Client: The site I want to cover on methylated-DNA--[protein]-cysteine S-methyltransferase from Alphaproteobacteria mixes greasy side chains with charged groups and loop backbone. How does a nanobody bury the greasy parts without leaving the polar ones short of partners?

The target sequence is: MSQNNNNYAAGFDTPLGRMILLAEDTSTENKKATSMQLIGLGFAGIKMNDEAVIADLSRQLGCQNVLSNPEKLRPLATQILDQPHKVPVSLRGTNFQKKVWRRLMEIPTGTTTTYGKISDNLQSAPRAVGTAVGKNPISLLVPCHRVIGSTGHLHGYRWGLDIKKSLLAAEGAPVSVAL

The starting nanobody is: EVQLVESGGGLVQPGGSLRLSCAASGRTSGINYMAWYRQAPGKGRELVAGITKNQEAIYADSVKGRFTISRDNAKNTLYLQMNSLRPEDTAVYYCAAFEPRSGYGSGPGMNVDSYWGQGTLVTVSS

Computed backbone of the complex, before any changes:
Amino acid sequence: MSQNNNNYAAGFDTPLGRMILLAEDTSTENKKATSMQLIGLGFAGIKMNDEAVIADLSRQLGCQNVLSNPEKLRPLATQILDQPHKVPVSLRGTNFQKKVWRRLMEIPTGTTTTYGKISDNLQSAPRAVGTAVGKNPISLLVPCHRVIGSTGHLHGYRWGLDIKKSLLAAEGAPVSVAL
Amino acid sequence: EVQLVESGGGLVQPGGSLRLSCAASGRTSGINYMAWYRQAPGKGRELVAGITKNQEAIYADSVKGRFTISRDNAKNTLYLQMNSLRPEDTAVYYCAAFEPRSGYGSGPGMNVDSYWGQGTLVTVSS
């Protein structure tokens, strides 16, 4: 039978914005008491409120039993900010999507790359790479904000360009605000 | 450590102006990006404006043309000039500063340290 793990969601005010987490508790399928895994991360703001971000991520990830529980997710939210490299994550998507997202995780903080460079590396079309980048379910930890157009333009961000600009600026990356 | 202290908040009528200041002290040499955020009652914290050491500014759409961010690197002070204020601008305004963590290579997450002020209240009401 399929797993019946609980999924939890909550929003948290952070220095980077209103961070929305979606996580799965896998404790019912294993013997360890602590098995919370991050499956989604987005940002709420003017474009989308908390509920809209949760719904958007849940639809993509096929989550049907999403419970609001900030206290259960607060340790994960703190870990995302303090020790992001140690956060337990579960990347859920097609094999191609996961290839793209894993490549994004190699982009150093404070740097950027282009859709074209990623597509050349993966021997894929830039449009297909762009679609996969835009479907990134775990923003921030999978650093899709570090991908820009070949002319230096930011193009888009799932949660809004203002957040993308702020993330890049906070990382010390060059920020093109010309367009 | 870095300490941030905001000032300049207050009560103002619609259409009025305020100028917020944020003084940074401590180990400020690593601070590249500073920003103003705001939080209205019952809402999440949202970006208002940010500015880099190189004076590259960004603004939320809701404040473009009305607010101007500026930064005096010599005094380690961040400013926000708020003009044509509206009741929906009512919020606690927070100063933030960001410093990239040294020693981190590629990998997940932002890998920055953030510092926050205590906030200053801006109320726009008749």
């Amino acid at each position: 039978m399929s797993q019946n793990n609980n999924n939890y969601a909550a929003g948290f005010d952070t220095p980077l914005g209103r961070m929305i987490l979606l996580a799965e508790d896998t404790s019912t399928e294993n013997k360890k008491a602590t098995s919370m895994q991050l499956i989604g991360l987005g940002f709420a703001g003017i474009k989308m409120n908390d509920e809209a971000v949760i719904a958007d991520l849940s639809r993509q990830l096929g989550c049907q039993n999403v419970l609001s529980n900030p206290e259960k997710l607060r340790p994960l939210a703190t870990q995302i900010l303090d020790q992001p490299h140690k956060v337990p994550v579960s990347l859920r998507g097609t094999n191609f999507q996961k290839k793209v997202w894993r490549r994004l995780m190699e982009i150093p903080t404070g740097t950027t790359t282009t859709y074209g460079k990623i597509s050349d590396n993966l021997q894929s079309a830039p449009r297909a790479v762009g679609t996969a980048v835009g479907k990134n379910p775990i923003s921030l930890l999978v650093p899709c904000h570090r991908v820009i157009g070949s002319t230096g333009h930011l193009h888009g961000y799932r949660w809004g360009l203002d957040i993308k600009k702020s993330l890049l600026a906070a990382e010390g990356a060059p920020v093109s605000v010309a367009l | 450590e870095v300490q941030l202290v905001e000032s300049g908040g207050g009560l103002v009528q619609p259409g009025g102006s305020l100028r917020l200041s944020c003084a940074a002290s401590g180990r400020t040499s690593g601070i590249n990006y500073m920003a103003w955020y705001r939080q209205a009652p019952g809402k999440g914290r949202e970006l208002v404006a940010g500015i880099t050491k190189n004076q590259e500014a960004i603004y939320a759409d809701s404040v473009k043309g009305r607010f101007t961010i500026s930064r005096d690197n010599a005094k380690n002070t961040l400013y926000l000039q708020m003009n044509s204020l509206r009741p929906e601008d009512t919020a606690v305004y927070y100063c933030a500063a960001f410093e990239p963590r040294s020693g981190y290579g590629s990998g997940p997450g932002m890998n920055v340290d953030s510092y926050w002020g205590q906030g200053t209240l801006v109320t726009v009401s008749s």

Consultant: We can compare variants. Every structure and binding effect here is computed, not measured. Numbering runs sequentially along each chain, with no antibody scheme.

At the start, the binder's CDR3 lays Phe98 against target Pro15 and Ala170, and Met110 among target leucines. Its Gly107 and Gly109 make backbone hydrogen bonds to target Arg146. Tyr33 in CDR1 bonds to target Ser166, while framework residues meet target Asp13 and Pro15.

Client: The first round pairs Met110Phe with Ser114Ala, both in CDR3. Does this variant lose affinity for the target?

Consultant: No, it gains predicted affinity, and both mutations are carried forward. Phe110 keeps the methionine's contacts with target Leu16, Leu140, Leu167 and Glu171, and adds Ala170. Ala114 rests on target Pro15, as the serine does. Binder Tyr37 also gains packing against target Pro15 and Leu16, and binder Val112 against target Ala170. A rigid ring plausibly fills this leucine-rich patch better than a flexible chain, but neither mutation can take the credit alone.

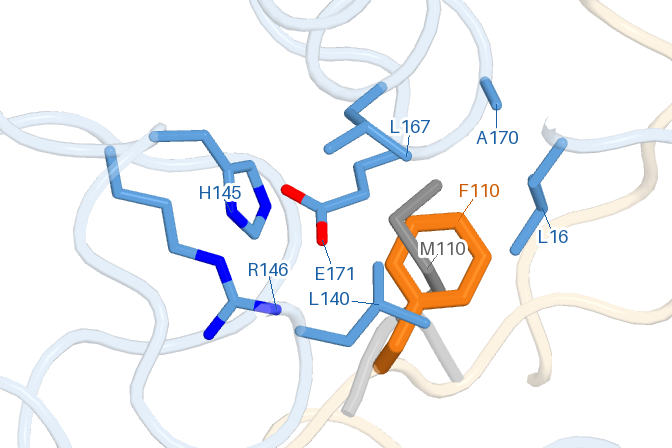
Met110Phe beside target Leu16, Leu140, Leu167, Ala170 and Glu171, with the old side chain gray, the new one orange and target residues blue. These views use one predicted model apiece and draw its polar contacts as dashes; the text goes by what most predictions agree on, which may be fewer bonds.

Client: Is the Ala114Val variant a poorer binder than the best design so far?

Consultant: No, it is predicted to be equivalent, so Ala114 stays. Valine touches the same target Pro15 and finds no further partner. Elsewhere, a backbone hydrogen bond appears between binder Gly109 and target Leu140, while some packing against target Leu16 and Asp13 disappears. The extra bulk seems to buy nothing.

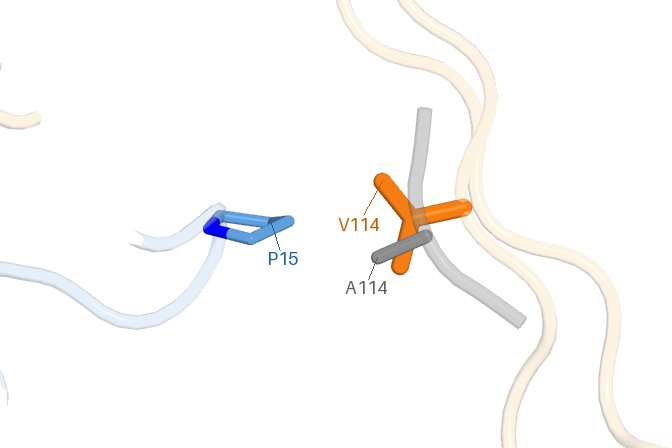
Ala114Val beside target Pro15.

Client: How would Pro100Gln with Arg101Val, in CDR3, change the binder's engagement with the target?

Consultant: The pair greatly weakens predicted engagement and is dropped. Beforehand, Pro100 lies against target Glu171, and Arg101 hydrogen-bonds to the backbone of target Leu81 and Asp82. The variant cannot be placed reliably, so its contacts are unknown. Valine's side chain cannot donate hydrogen bonds, and losing proline may loosen the loop. Either could contribute.

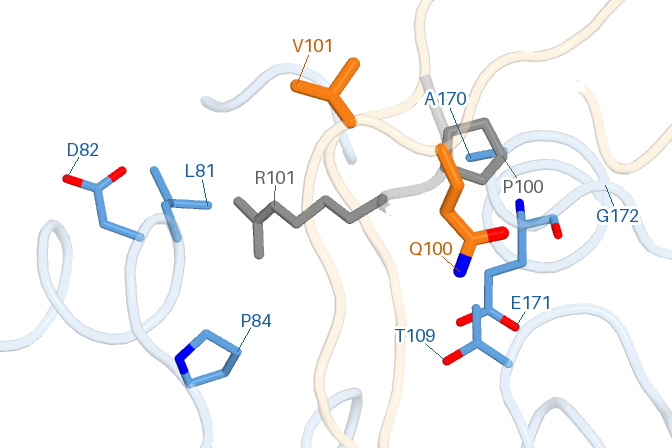
Pro100Gln and Arg101Val with target Leu81, Asp82 and Glu171.

Client: If Thr52Ile went into CDR2, would the complex be more or less stable?

Consultant: Less stable, by prediction, so Thr52 stays. Threonine only grazes target Ala169, whereas isoleucine packs against both Ala169 and Val175. That looks like a sensible hydrophobic match, and the contacts don't explain the loss.

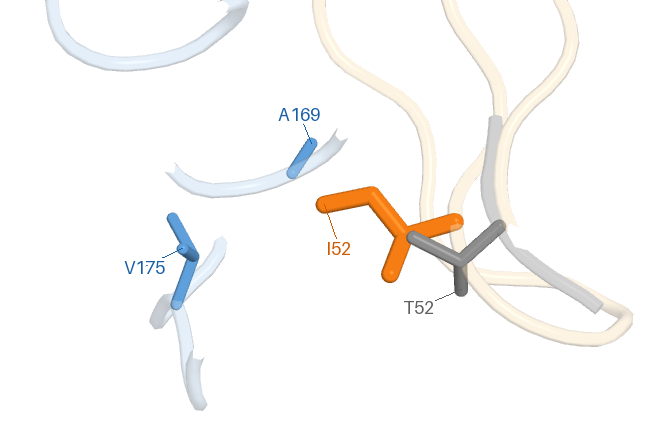
Thr52Ile beside target Ala169 and Val175.

Client: Does a variant with Phe98Trp and Phe110His lose affinity?

Consultant: Yes, predicted affinity falls sharply, and both phenylalanines stay. Phe98 covers target Pro15, Leu16 and Ala170, while Phe110 occupies the neighbouring leucine patch. With both replaced, no dependable arrangement emerges. Tryptophan may be too large for its space, and histidine too polar for the leucines, but their effects cannot be separated.

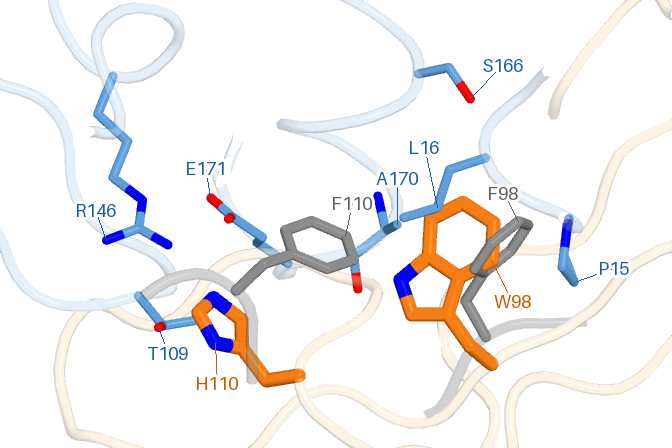
Phe98Trp and Phe110His laid onto the earlier design's pose, with target Pro15, Leu16, Ala170 and Glu171.

Client: Do Gly107Tyr and Val112Tyr, both in CDR3, make a poorer binder than the best design so far?

Consultant: Yes, a far poorer one in the prediction, and neither is kept. In the best design so far, Gly107 just brushes target Arg146, and Val112 sits against target Ala170 and Glu171. The variant's position on the target is uncertain. Two large rings replacing small residues could crowd the interface or distort the loop.

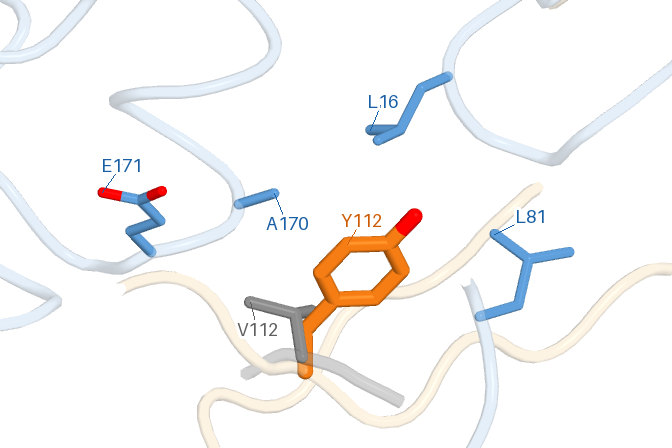
Val112Tyr with target Leu16, Leu81, Ala170 and Glu171.

Client: How would Phe98Tyr change engagement?

Consultant: It strengthens predicted engagement and is carried forward. The ring still covers target Pro15, Leu16 and Ala170, and the residue now hydrogen-bonds to the backbone of Pro15. The likely advantage is that a hydroxyl satisfies a backbone carbonyl at no cost in packing. In the framework, binder Tyr37 also picks up target Gly17, and binder Arg45 gains a backbone hydrogen bond to target Asp13.

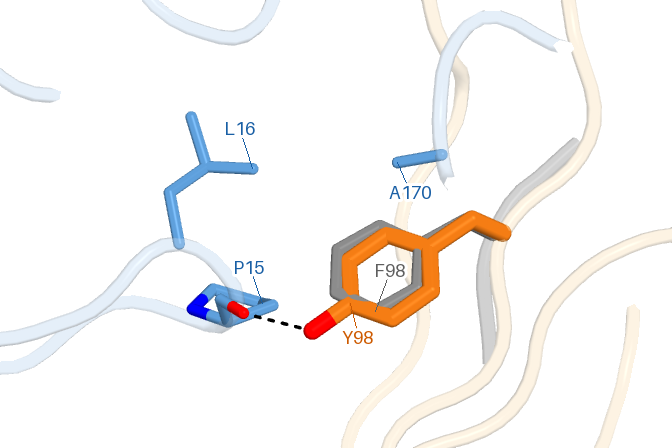
Phe98Tyr beside target Pro15, Leu16 and Ala170.

Client: With Pro108Tyr in the binder's CDR3, would the complex be more or less stable?

Consultant: More stable, as modelled, and this becomes the best design so far. Going into this round, the proline packs only against target Met105. Tyrosine spans target His85, Met105 and Leu141, and its backbone bonds to that of Met105. The broader ring probably covers this surface better, and replacing proline may free the backbone to pair with the target. The gain comes despite binder Ser106 and Asn111 losing their packing against target Pro108 and Thr109, respectively.

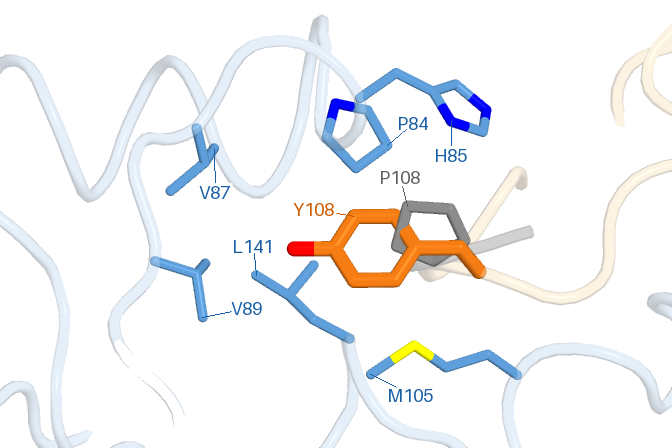
Binder Pro108Tyr with target His85, Met105 and Leu141.

Client: Does the Tyr33Val variant, in CDR1, lose affinity?

Consultant: Yes, a great deal of predicted affinity is lost, so Tyr33 stays. Tyrosine hydrogen-bonds to target Ser166 and lies across Ser166, Ala169 and Ala170, whereas valine makes no lasting contact. The binder also shifts: its Tyr37 loses hold of target Pro15's backbone and of Leu16, and its Gln39 no longer bonds to target Asp13. This suggests that Tyr33's reach to the helix helps position the whole nanobody.

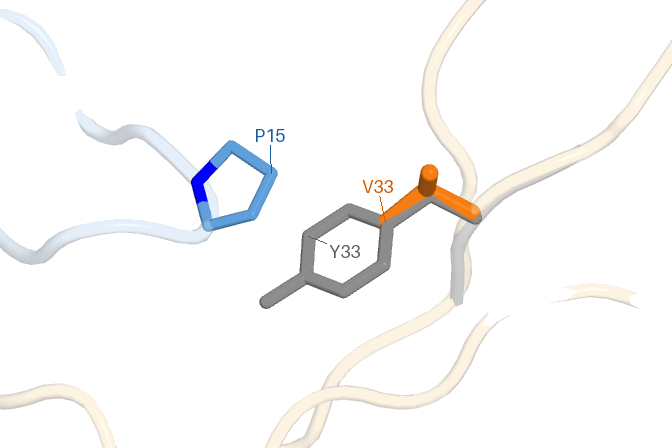
Tyr33Val with target Pro15, the old binder laid onto the new pose.

Client: Is a variant with Tyr98Glu and Ser106Gly a poorer binder than the best design so far?

Consultant: Yes, it is expected to be much poorer, and both mutations are dropped. Tyr98 supplies a hydrogen bond to target Pro15's backbone and packing against Pro15 and Ala170. Ser106, further along CDR3, only skims target His85, Pro108 and Thr109. The variant has no trustworthy fit. A carboxylate on a nonpolar patch beside a carbonyl is a reasonable suspect, although glycine's flexibility may also matter.

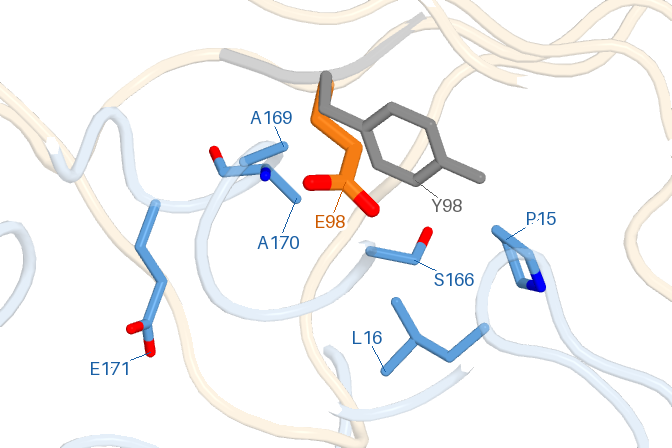
Tyr98Glu laid onto the earlier design's pose, with target Pro15, Leu16 and Ala170.

Client: What would Pro100Leu do to engagement?

Consultant: It leaves predicted engagement about unchanged, and Pro100 stays. Both residues lean on target Glu171, and a new contact between binder Glu46 and target Ile46 brings no clear benefit. Proline's rigidity therefore looks dispensable here. The earlier paired loss may owe more to removing Arg101 or introducing glutamine.

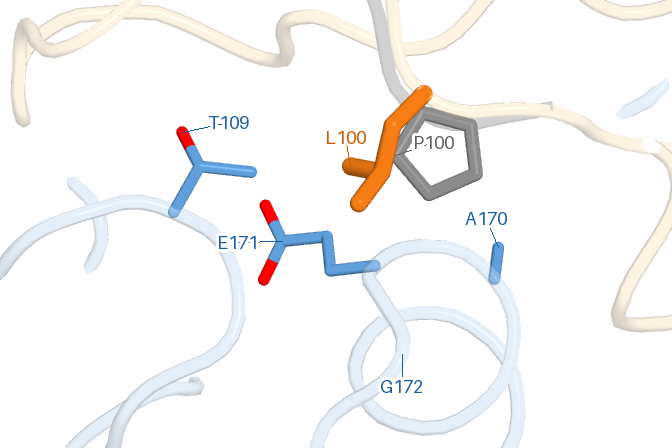
Pro100Leu with target Thr109, Ala170, Glu171 and Gly172.

Client: If Tyr33Gly and Gly109Ala went into the binder, would the complex be more or less stable?

Consultant: Far less stable, by prediction, so neither is kept. Glycine removes the side chain that holds target Ser166, Ala169 and Ala170. Binder Gly109 uses its backbone to bond to target Arg146 and the backbone of Leu141, a close approach that even a methyl might disturb. No convincing complex emerges. Given Tyr33Val, losing the tyrosine could be enough, so alanine's own cost is unknown.

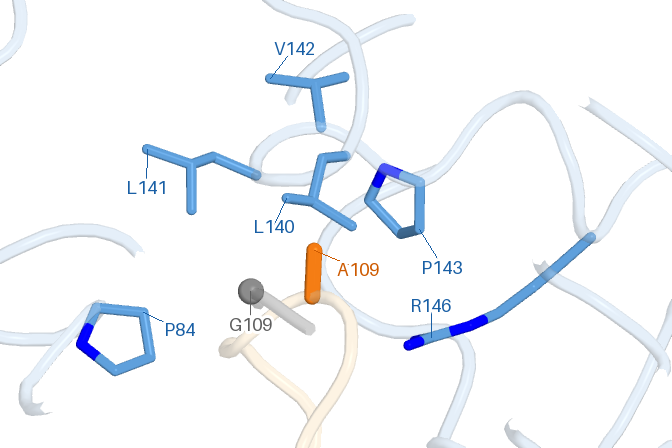
Binder Gly109Ala with target Leu140, Leu141 and Arg146.

Client: Does the Tyr108Phe variant lose affinity?

Consultant: No, predicted affinity is preserved, and Tyr108 stays. Phenylalanine keeps the packing against target His85, Met105 and Leu141 and the backbone bond to Met105. It adds target Val89, while binder Glu46 meets target Ile46. The ring appears to do the work here, with the hydroxyl optional.

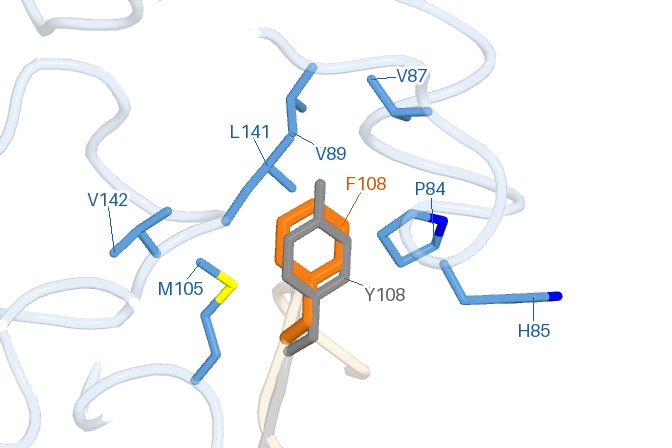
Tyr108Phe with target His85, Val89, Met105 and Leu141.

Client: Is the Gly109Tyr variant a poorer binder than the best design so far?

Consultant: Yes, it is predicted to be poorer, so Gly109 stays. Tyrosine finds packing against target Pro84 and His85 and a backbone hydrogen bond to target Thr109, and the contact between binder Glu46 and target Ile46 appears again. But glycine's bonds to target Leu141 and Arg146 are gone. Neighbouring binder Tyr108 also loses its packing against target His85 and Leu141 and its backbone bond to Met105. The bulky side chain seems to lever this stretch of loop out of its seat.

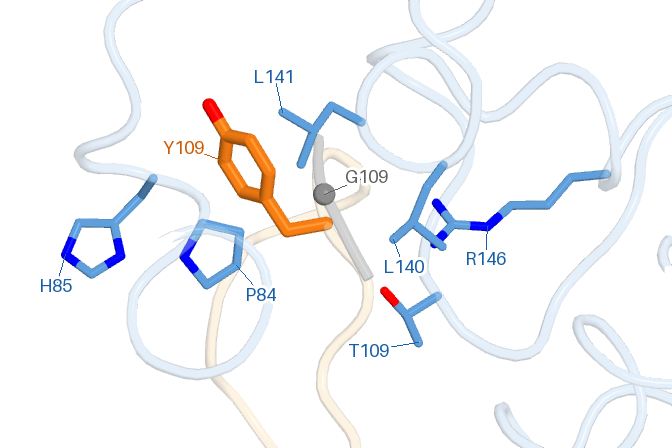
Binder Gly109Tyr with target Pro84, His85, Thr109, Leu141 and Arg146.

Client: How would Gln55Gly with Ile58Leu, in CDR2, change engagement?

Consultant: Computed engagement stays about the same, and neither is carried forward. Position 55 has no consistent target contact with either residue. Leucine at 58 lies against target Lys165 just as isoleucine does, so either hydrophobic shape seems to serve.

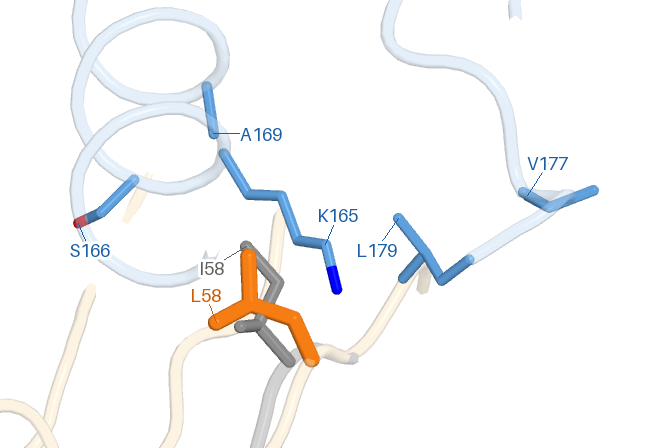
Ile58Leu with target Lys165, Ser166 and Ala169.

Client: Which design comes out best overall?

Consultant: The one carrying Phe98Tyr, Pro108Tyr, Met110Phe and Ser114Ala. It is predicted to bind far better than the start, and its interface is modelled with confidence.

Its sequence is: EVQLVESGGGLVQPGGSLRLSCAASGRTSGINYMAWYRQAPGKGRELVAGITKNQEAIYADSVKGRFTISRDNAKNTLYLQMNSLRPEDTAVYYCAAYEPRSGYGSGYGFNVDAYWGQGTLVTVSS

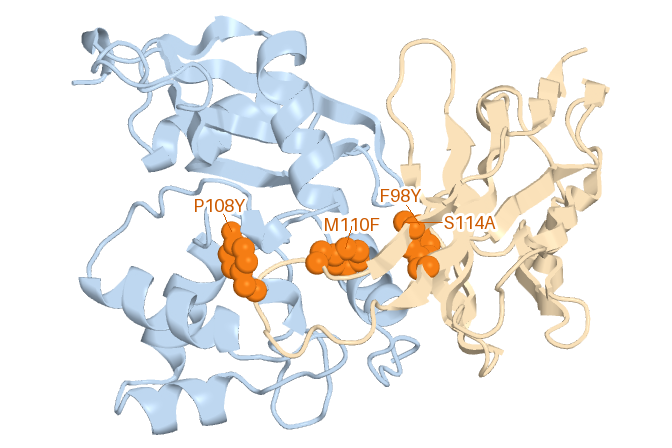
The whole final complex, with the target pale blue, the binder pale orange and the side chains that differ from the start as orange spheres.

Client: So what does this target want from a binder?

Consultant: The predictions favor aromatic rings on its nonpolar patches, with hydroxyls where a partner is within reach. That means binder Tyr33 at target Ser166, Ala169 and Ala170, and binder Tyr98 at target Pro15. They favor tyrosine or phenylalanine at binder position 108, against target His85, Met105 and Leu141. Phe110 among the target's leucines is favored too, though its gain is seen only together with Ala114.

They also favor keeping binder Gly109, whose backbone bonds to target Leu141 and Arg146, within an interface supported by framework Tyr37, Gln39, Arg45 and Trp116. Keeping binder Arg101, Gly107 and Val112 looks prudent, on the evidence of paired mutations only. Binder positions 58, 100 and 114 accept modest aliphatic swaps without benefit.

The predictions argue against shrinking binder Tyr33, adding bulk at 109 or placing isoleucine at 52. Less certainly, they disfavor glutamate or tryptophan at 98 and histidine at 110. Extra contact alone is no reason to expect tighter binding, particularly when it displaces backbone hydrogen bonds.